# Substitutions in a minibinder against a DUF1822 family protein

Target, a DUF1822 family protein from unclassified Symploca: MTAKTQALEDWSIPMPITEYAQRIAKQFASEQPTQEKAQQVYLNTLAVCAVNNYLRIIGISTNLTVGDSWNKVMRLAVDVADLWVSNLGRLECRPVEPGSLNCHIPQEVRLDRIAYIIVEIDKQFTLATLLGFSPTAASELPINQLLTLESLPEHLNKSSQLKQEPWILNSAKPC

Starting binder: QKTAVEIIFRRFRRYMRKFDKLLRKARKKRSKGGKLSRKERRKILWLYRLVRAYFRFLIRQAKRKKRQ

Co-folded model of the target and the binder:
Amino acid sequence: MTAKTQALEDWSIPMPITEYAQRIAKQFASEQPTQEKAQQVYLNTLAVCAVNNYLRIIGISTNLTVGDSWNKVMRLAVDVADLWVSNLGRLECRPVEPGSLNCHIPQEVRLDRIAYIIVEIDKQFTLATLLGFSPTAASELPINQLLTLESLPEHLNKSSQLKQEPWILNSAKPC
Amino acid sequence: QKTAVEIIFRRFRRYMRKFDKLLRKARKKRSKGGKLSRKERRKILWLYRLVRAYFRFLIRQAKRKKRQ
């Protein structure tokens, strides 16, 4: 076990899966035409909710309803688990099974994301553990090479310095 | 198989220890006339918010267990 792998395990963030997350994930999954697609949407929705809750805890504003993952047509058509960070851009929240060594990133979500957050979801759907993030896309992200969630706010701060829009700076306007 | 509550409790204790270490280092730096950098202040706040959220979660779980 490398020093980087040990640091990643030390800084992973277990998040409880809330009753709201379970309810909305079941609702979104029930809209899907196949069991395979329903499972994809279920896990994606749990991952987005867990990342959203983490970000709110650490004081980073998000907007769930503007993302493609909260759009019925997009959930049906694509494998998407995006989450918009207010005045900045969108993250991608990718679920993995316990013990996974890599995370597959669908081609349709490899663009226009400021980070990819990998979320391990337990088999009982009671705990979602944020394992780390990658600032860049790849078809397969090795989990042992992820950056720690502790460093995510600094990464987002660097991104905000490059992509601010004047109207977004008005905090009275919802995003 | 460990429950979500047990996993979160263990992580809460670990992050509390990290938070305490950071606070002791910050107090020592200030006692020598130094100032905390923006990065140092952000890390202390990050840990504080996380630990506080875990503590609140654990308290809620204890209340639910009493009602059962």

All structures and outcomes below were predicted by computation and were not verified by measurement.

## Helix 1 beside target residues 9–13

In trial 1, R14P lowered predicted affinity relative to the parent (the best design so far, here the starting binder) and was discarded. Binder R14 had only grazed target E9 and D10, and proline made no stable contact. Proline may have strained helix 1, whose I7 lost contact with target P14, although new contacts formed elsewhere.

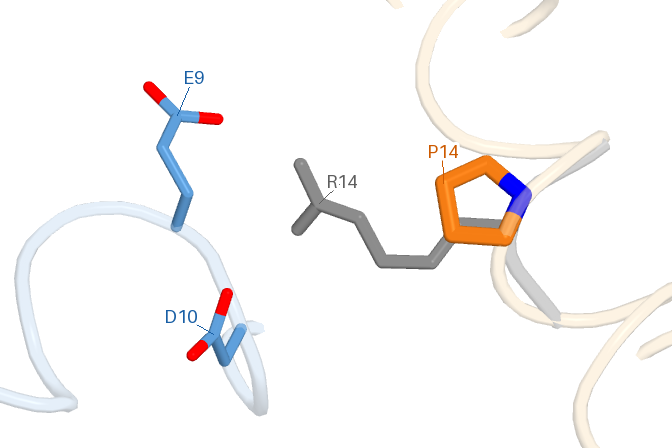
R14P near target E9 and D10, with the old side chain in gray, the new one in orange and target residues in blue. Dashes in these pictures mark polar contacts in a single prediction; the text follows the consensus of the predictions, so the two can differ.

With Y15F in place in trial 2, the binder was predicted to bind better, and this variant became the parent. Phenylalanine kept the packing against target W11 and I13 but gave up hydrogen bonds to the backbone of target D10, W11 and S12. Binder R14 gained a salt bridge to target D10. The hydroxyl's bonds may not have repaid the cost of removing it from water.

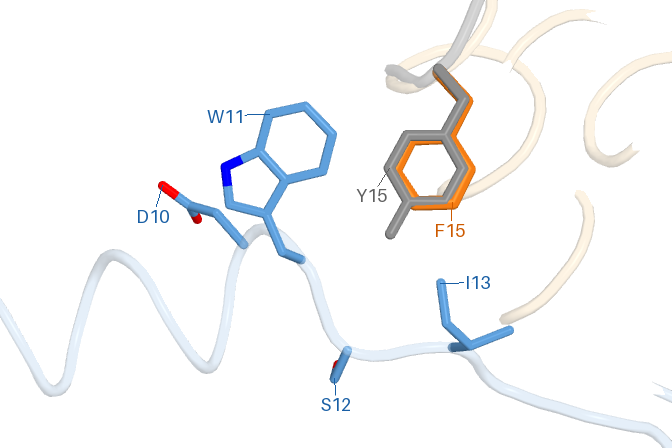
Y15F beside target D10, W11, S12 and I13.

## Helix 2 against the target helices

In trial 3, A4V+W46M+R49H was predicted to leave the binder just as able to bind, and was not kept. Binder V4 added contact with target P16. Binder M46 retained target W11 and I58 and reached P153, but lost target I13, E150 and a hydrogen bond to target Y54. Binder H49 lacked arginine's bond to the target I58 backbone. Gains and losses may have cancelled.

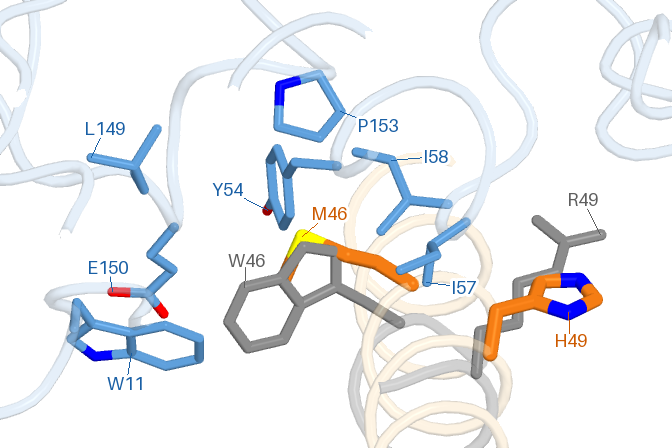
W46M and R49H among target W11, Y54, I57, I58, E150 and P153.

The K39R variant of trial 4 was expected to bind on par with the parent, which stayed in place. Arginine turned a marginal contact with target E154 into a salt bridge. Such pairs often add little where water competes for both charges.

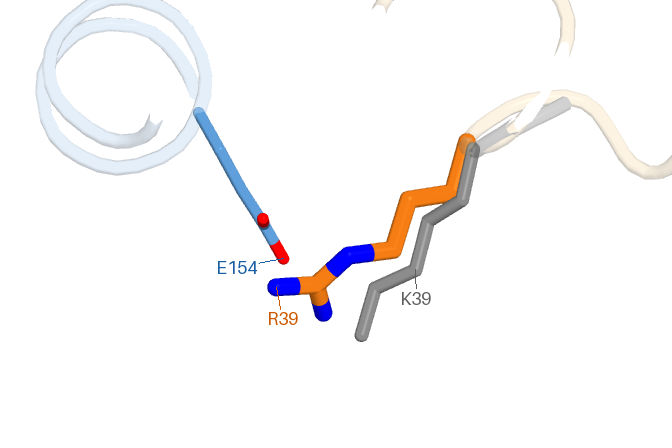
K39R beside target E154.

## Target residues 9–16 and the flanking surface

In trial 5, Q1D+R11K+Y54M made no appreciable difference to modelled binding and was set aside. Binder K11 preserved arginine's contacts and added a hydrogen bond to the target D10 backbone. Binder M54 lost tyrosine's packing and backbone hydrogen bond at target P14, possibly offsetting that gain, while binder D1 had no stable partner.

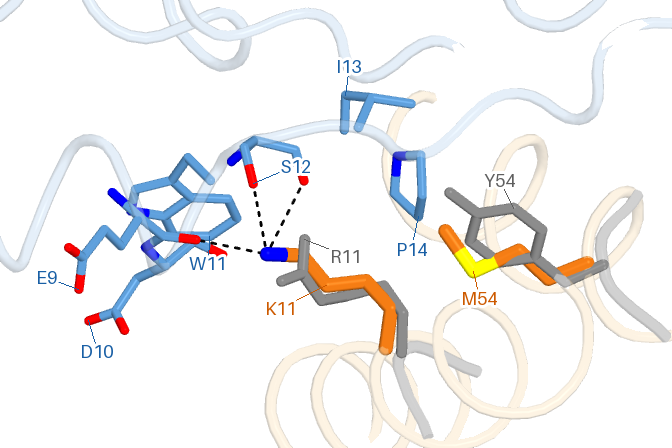
R11K and Y54M along target residues E9 to P14.

The computed effect of F15L in trial 6, judged against the parent, was neutral, and phenylalanine stayed. Leucine lost the packing against target W11 and I13, and binder K18, K43 and W46 also disengaged from target W11. Binder K18 gained a salt bridge to target D10, but the contacts did not readily explain why so much loss was tolerated.

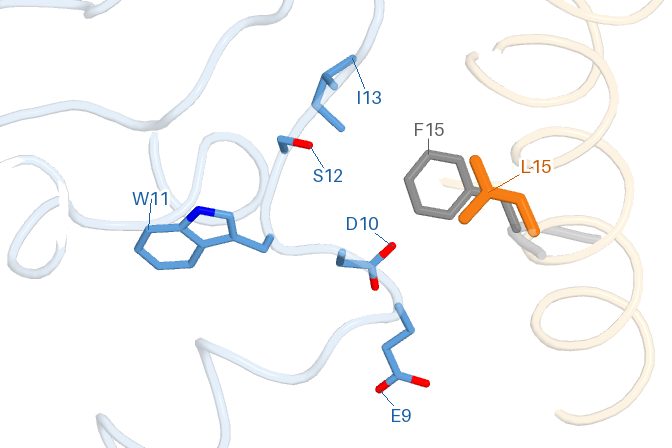
F15L near target residues E9 to I13.

Predicted affinity stayed level with R14I+R38K+R42H in trial 7, leaving the parent unchanged. Binder positions 14 and 42 lost their salt bridges to target D10 and E154, respectively. Binder H42 instead hydrogen-bonded to the backbone of target E150 and lay against P153, while binder position 38 remained off the interface. Neither bridge appeared indispensable.

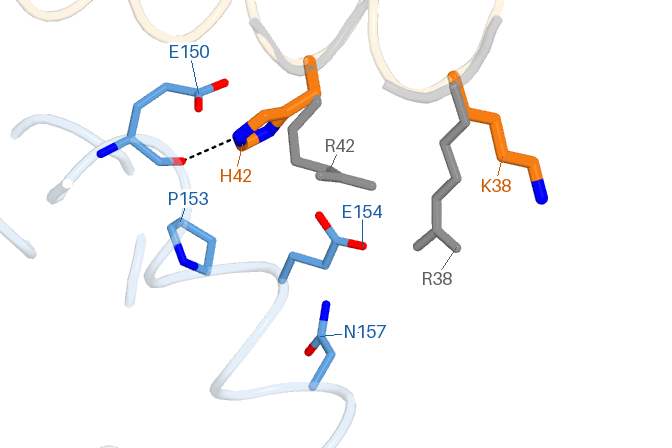
R42H and R38K with target E150, P153, E154 and N157.

With F15W in place in trial 8, the binder was predicted to bind about as well as the parent, which was retained. The larger ring met the same target residues, W11 and I13, and binder R14 lost its bridge to target D10. Extra aromatic surface apparently offered no net advantage.

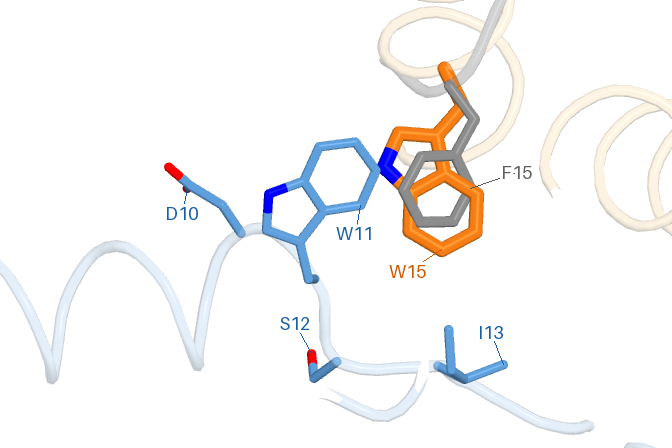
F15W beside target D10, W11, S12 and I13.

In trial 9, R11K+W46M+F57W was predicted to leave the binder better able to bind, and it became the parent. Binder K11 added a hydrogen bond to the target D10 backbone. Binder M46 rested against target W11, I58 and P153, and binder W57 covered target P16 as phenylalanine had. Binder I8 gained contact with target P14, binder L47 reached target W11, and binder K43 formed a salt bridge to target E150, although binder A4 lost its packing on target T126. Flexible methionine may have let helix 2 settle, and the larger indole may have covered the proline better. R11K and W46M had each appeared in neutral combinations, but none of the three was tested alone, so none could be credited.

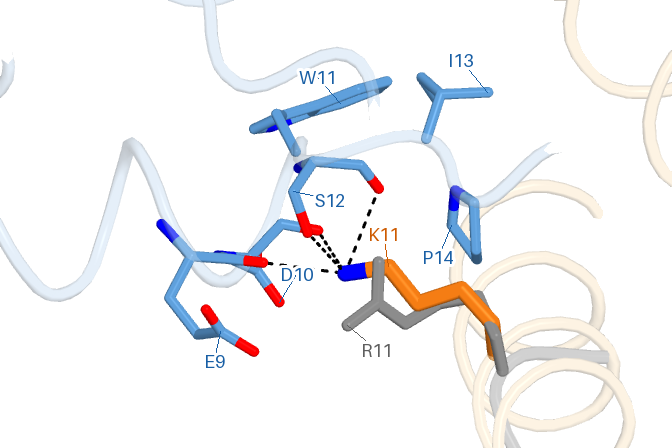
R11K along target residues E9 to P14.

## Both helices around target I13, P14, I57 and I58

The R49H variant of trial 10 was expected to show binding similar to the new parent's and was not adopted. Histidine exchanged packing and a backbone hydrogen bond at target I58 for packing against target I57, suggesting that this bond was dispensable.

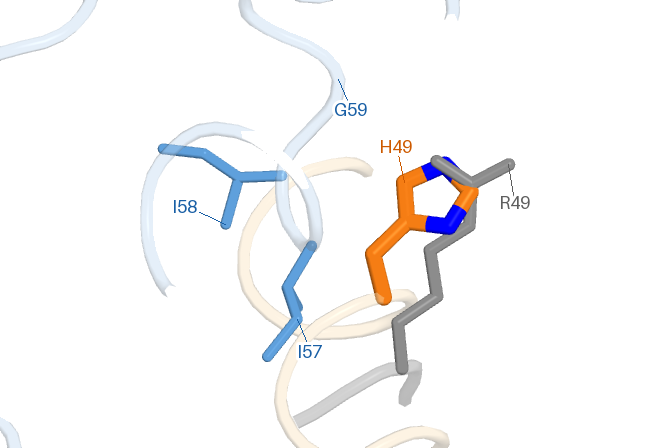
R49H beside target I57, I58 and G59.

In trial 11, K11H+R42Q+L50W was a large loss for predicted binding and was rejected. The variant could not be placed reliably on the target, so its contacts were unknown. Histidine may have failed to reproduce binder K11's hydrogen bonds, or tryptophan may have crowded the site where binder L50 met target I13 and Y54. Glutamine also could not form a salt bridge to target E154.

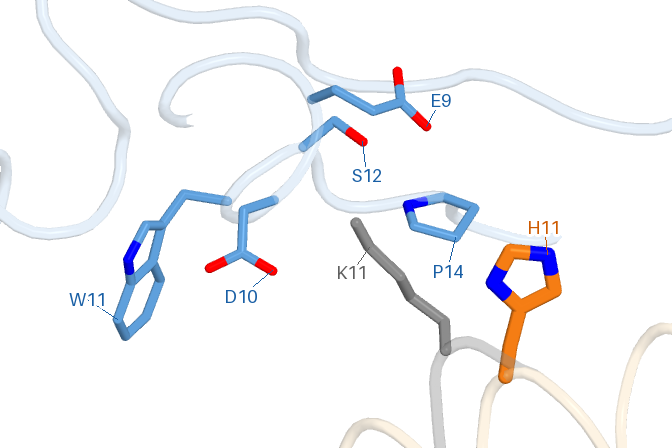
K11H near target E9, D10, S12 and P14, with the variant superimposed on the parent's pose.

The computed effect of I8R+K11L+M46D in trial 12 was a severe reduction in binding, and the parent stood. Again, no trustworthy bound arrangement emerged. Charges replaced binder I8, which had contacted target P14, P16 and L127, and binder M46, which had occupied another nonpolar patch. Leucine's side chain could not donate lysine's hydrogen bonds. Any of these changes could have contributed.

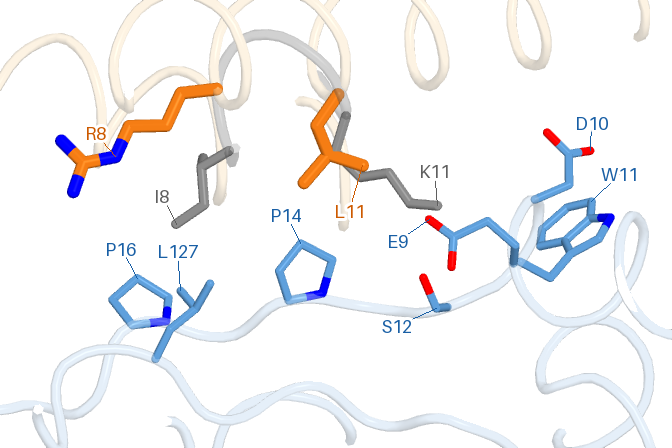
K11L and I8R near target S12, P14, P16 and L127, with the variant superimposed on the parent's pose.

Predicted affinity was essentially unchanged by Q1E+R14H+R49E in trial 13, which was not carried forward. Binder H14 replaced the salt bridge to target D10 with packing and a backbone hydrogen bond. Binder E49 touched target I57 instead of I58, and binder E1 made no lasting contact. Position 49 thus seemed to tolerate even charge reversal.

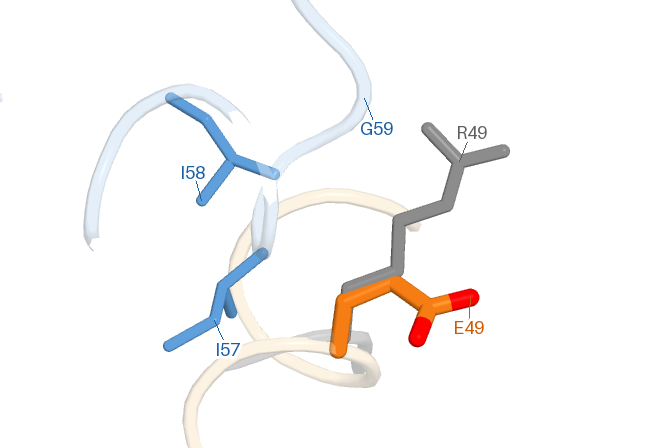
R49E beside target I57, I58 and G59.

With R56E in place in trial 14, the binder was expected to bind much as before, and the parent was kept. Neither side chain engaged the target consistently, which probably explained the indifference to charge.

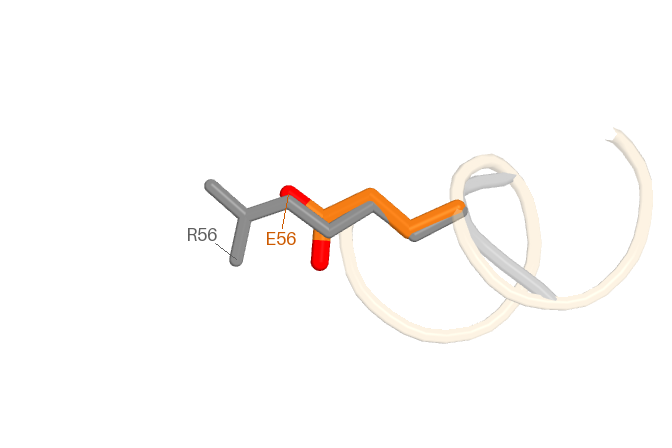
R56E, with no target residue near enough to be drawn.

In trial 15, Q1Y+A4V+F15Y was predicted to leave the binder equally able to bind and was not retained. Binder V4 packed against target P16, T126 and L127, binder Y15 regained backbone hydrogen bonds to target W11 and S12, and binder Y1 found no stable partner. Meanwhile, binder I8 lost target L127 and binder M46 lost target W11. Restoring tyrosine carried no net cost here, so the advantage seen in trial 2 may have been masked or dependent on context.

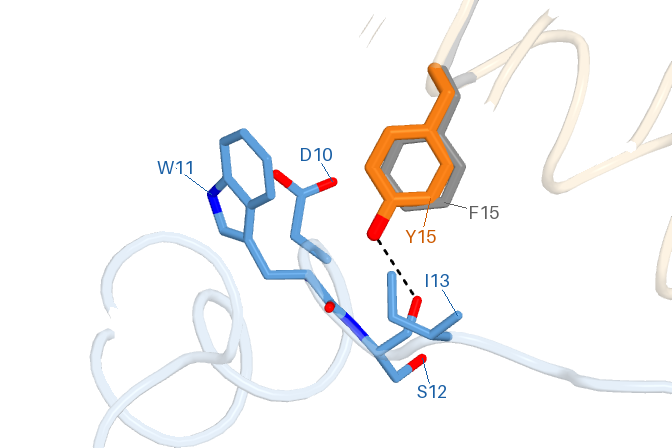
F15Y beside target D10, W11, S12 and I13.

## Helix 2 residues 50–57 and the interface rim

The R14A+L50I+A53P variant of trial 16 was expected to bind far more weakly than the parent and was dropped. Binder A14 lost the bridge to target D10, binder I50 kept target Y54 but lost I13, and binder M46 lost target I58. Binder P53 still touched target I57, but proline lacks the amide hydrogen used in helical bonding and may have distorted helix 2. Since losing the bridge had been tolerated earlier, the helix 2 substitutions seemed the likelier causes.

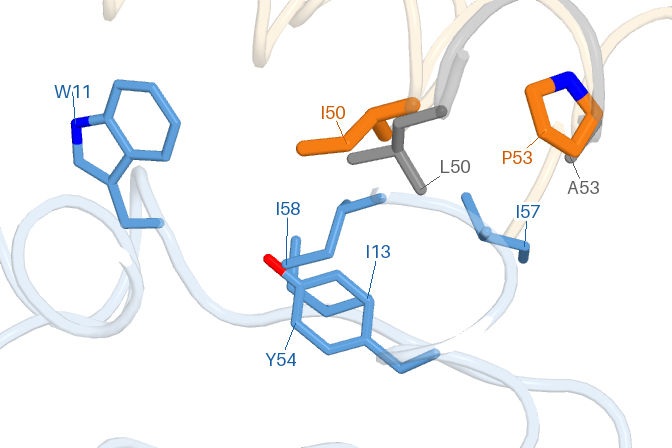
L50I and A53P among target W11, I13, Y54, I57 and I58.

In trial 17, K43R+Y54N+W57Y was a major loss for modelled binding and was discarded. No dependable complex was obtained. In the parent, binder Y54 and W57 had covered target P14 and P16, and binder K43 had paired with target E150. Shrinking both aromatic residues may have uncovered the prolines, although Y54M had been tolerated in trial 5 and no single cause was isolated.

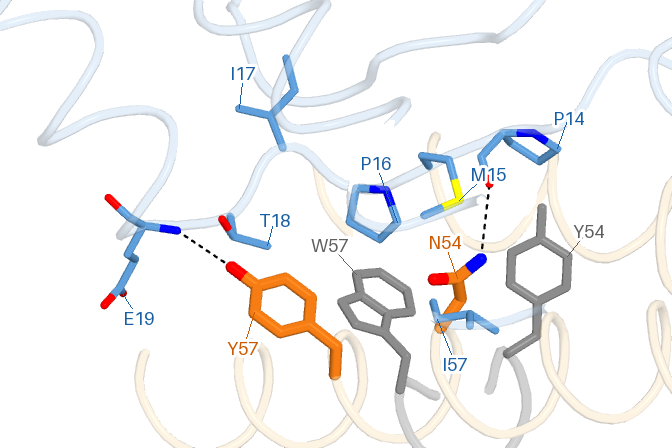
Y54N and W57Y near target P14, M15, P16 and I57.

The computed effect of A4K+K18Q+K39R in trial 18, judged against the parent, was a reduction in binding, and the variant was not kept. Binder K4 lay against target L127, binder Q18 still contacted target W11, and binder R39 lost contact with target E154, unlike in trial 4. Placing a charge beside leucine or losing the glutamate contact may have been responsible.

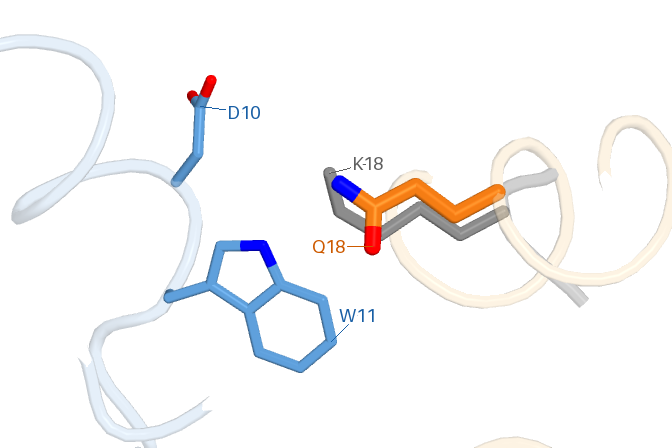
K18Q beside target D10 and W11.

## What the predictions favored

The best design came from trial 9, carried R11K+Y15F+W46M+F57W, and was predicted to bind better than the starting binder through a confidently modelled interface.

Final binder: QKTAVEIIFRKFRRFMRKFDKLLRKARKKRSKGGKLSRKERRKILMLYRLVRAYFRWLIRQAKRKKRQ

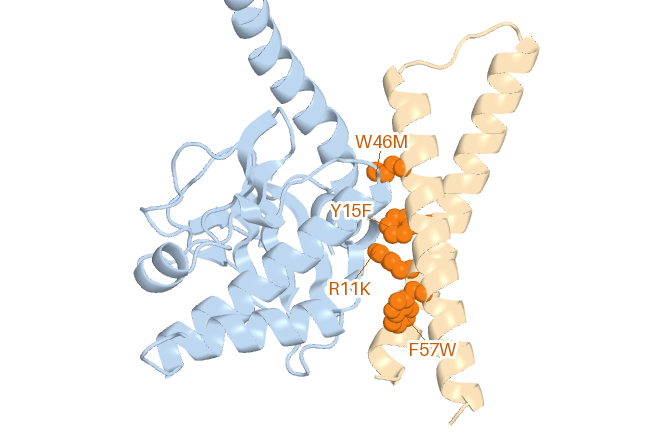
The final complex, with the target in pale blue, the binder in pale orange and side chains that differ from the start as orange spheres.

The predictions favored a largely nonpolar face on two intact helices, with a long, positively charged hydrogen-bond donor at binder position 11 reaching the backbone around target E9 to S12. On helix 1, binder I7 and I8 covered target P14 and L127. At binder position 15, facing target W11 and I13, phenylalanine outperformed tyrosine in the direct comparison, and leucine and tryptophan did about as well as phenylalanine.

On helix 2, the favored design placed hydrophobic M46, L47, L50 and A53 against target W11, I13, Y54, I57 and I58, and aromatic rings at binder positions 54 and 57 against target P14 and P16. Individual peripheral salt bridges seemed to matter little, and binder positions 1, 49 and 56 tolerated varied chemistry.

The predictions disfavored proline within the helices. They also disfavored combinations that put charges at binder positions 4, 8 or 46, replaced the lysine at 11 with histidine or leucine, reshaped L50, or shrank both rings at 54 and 57, although the share of each substitution in those losses remained unresolved.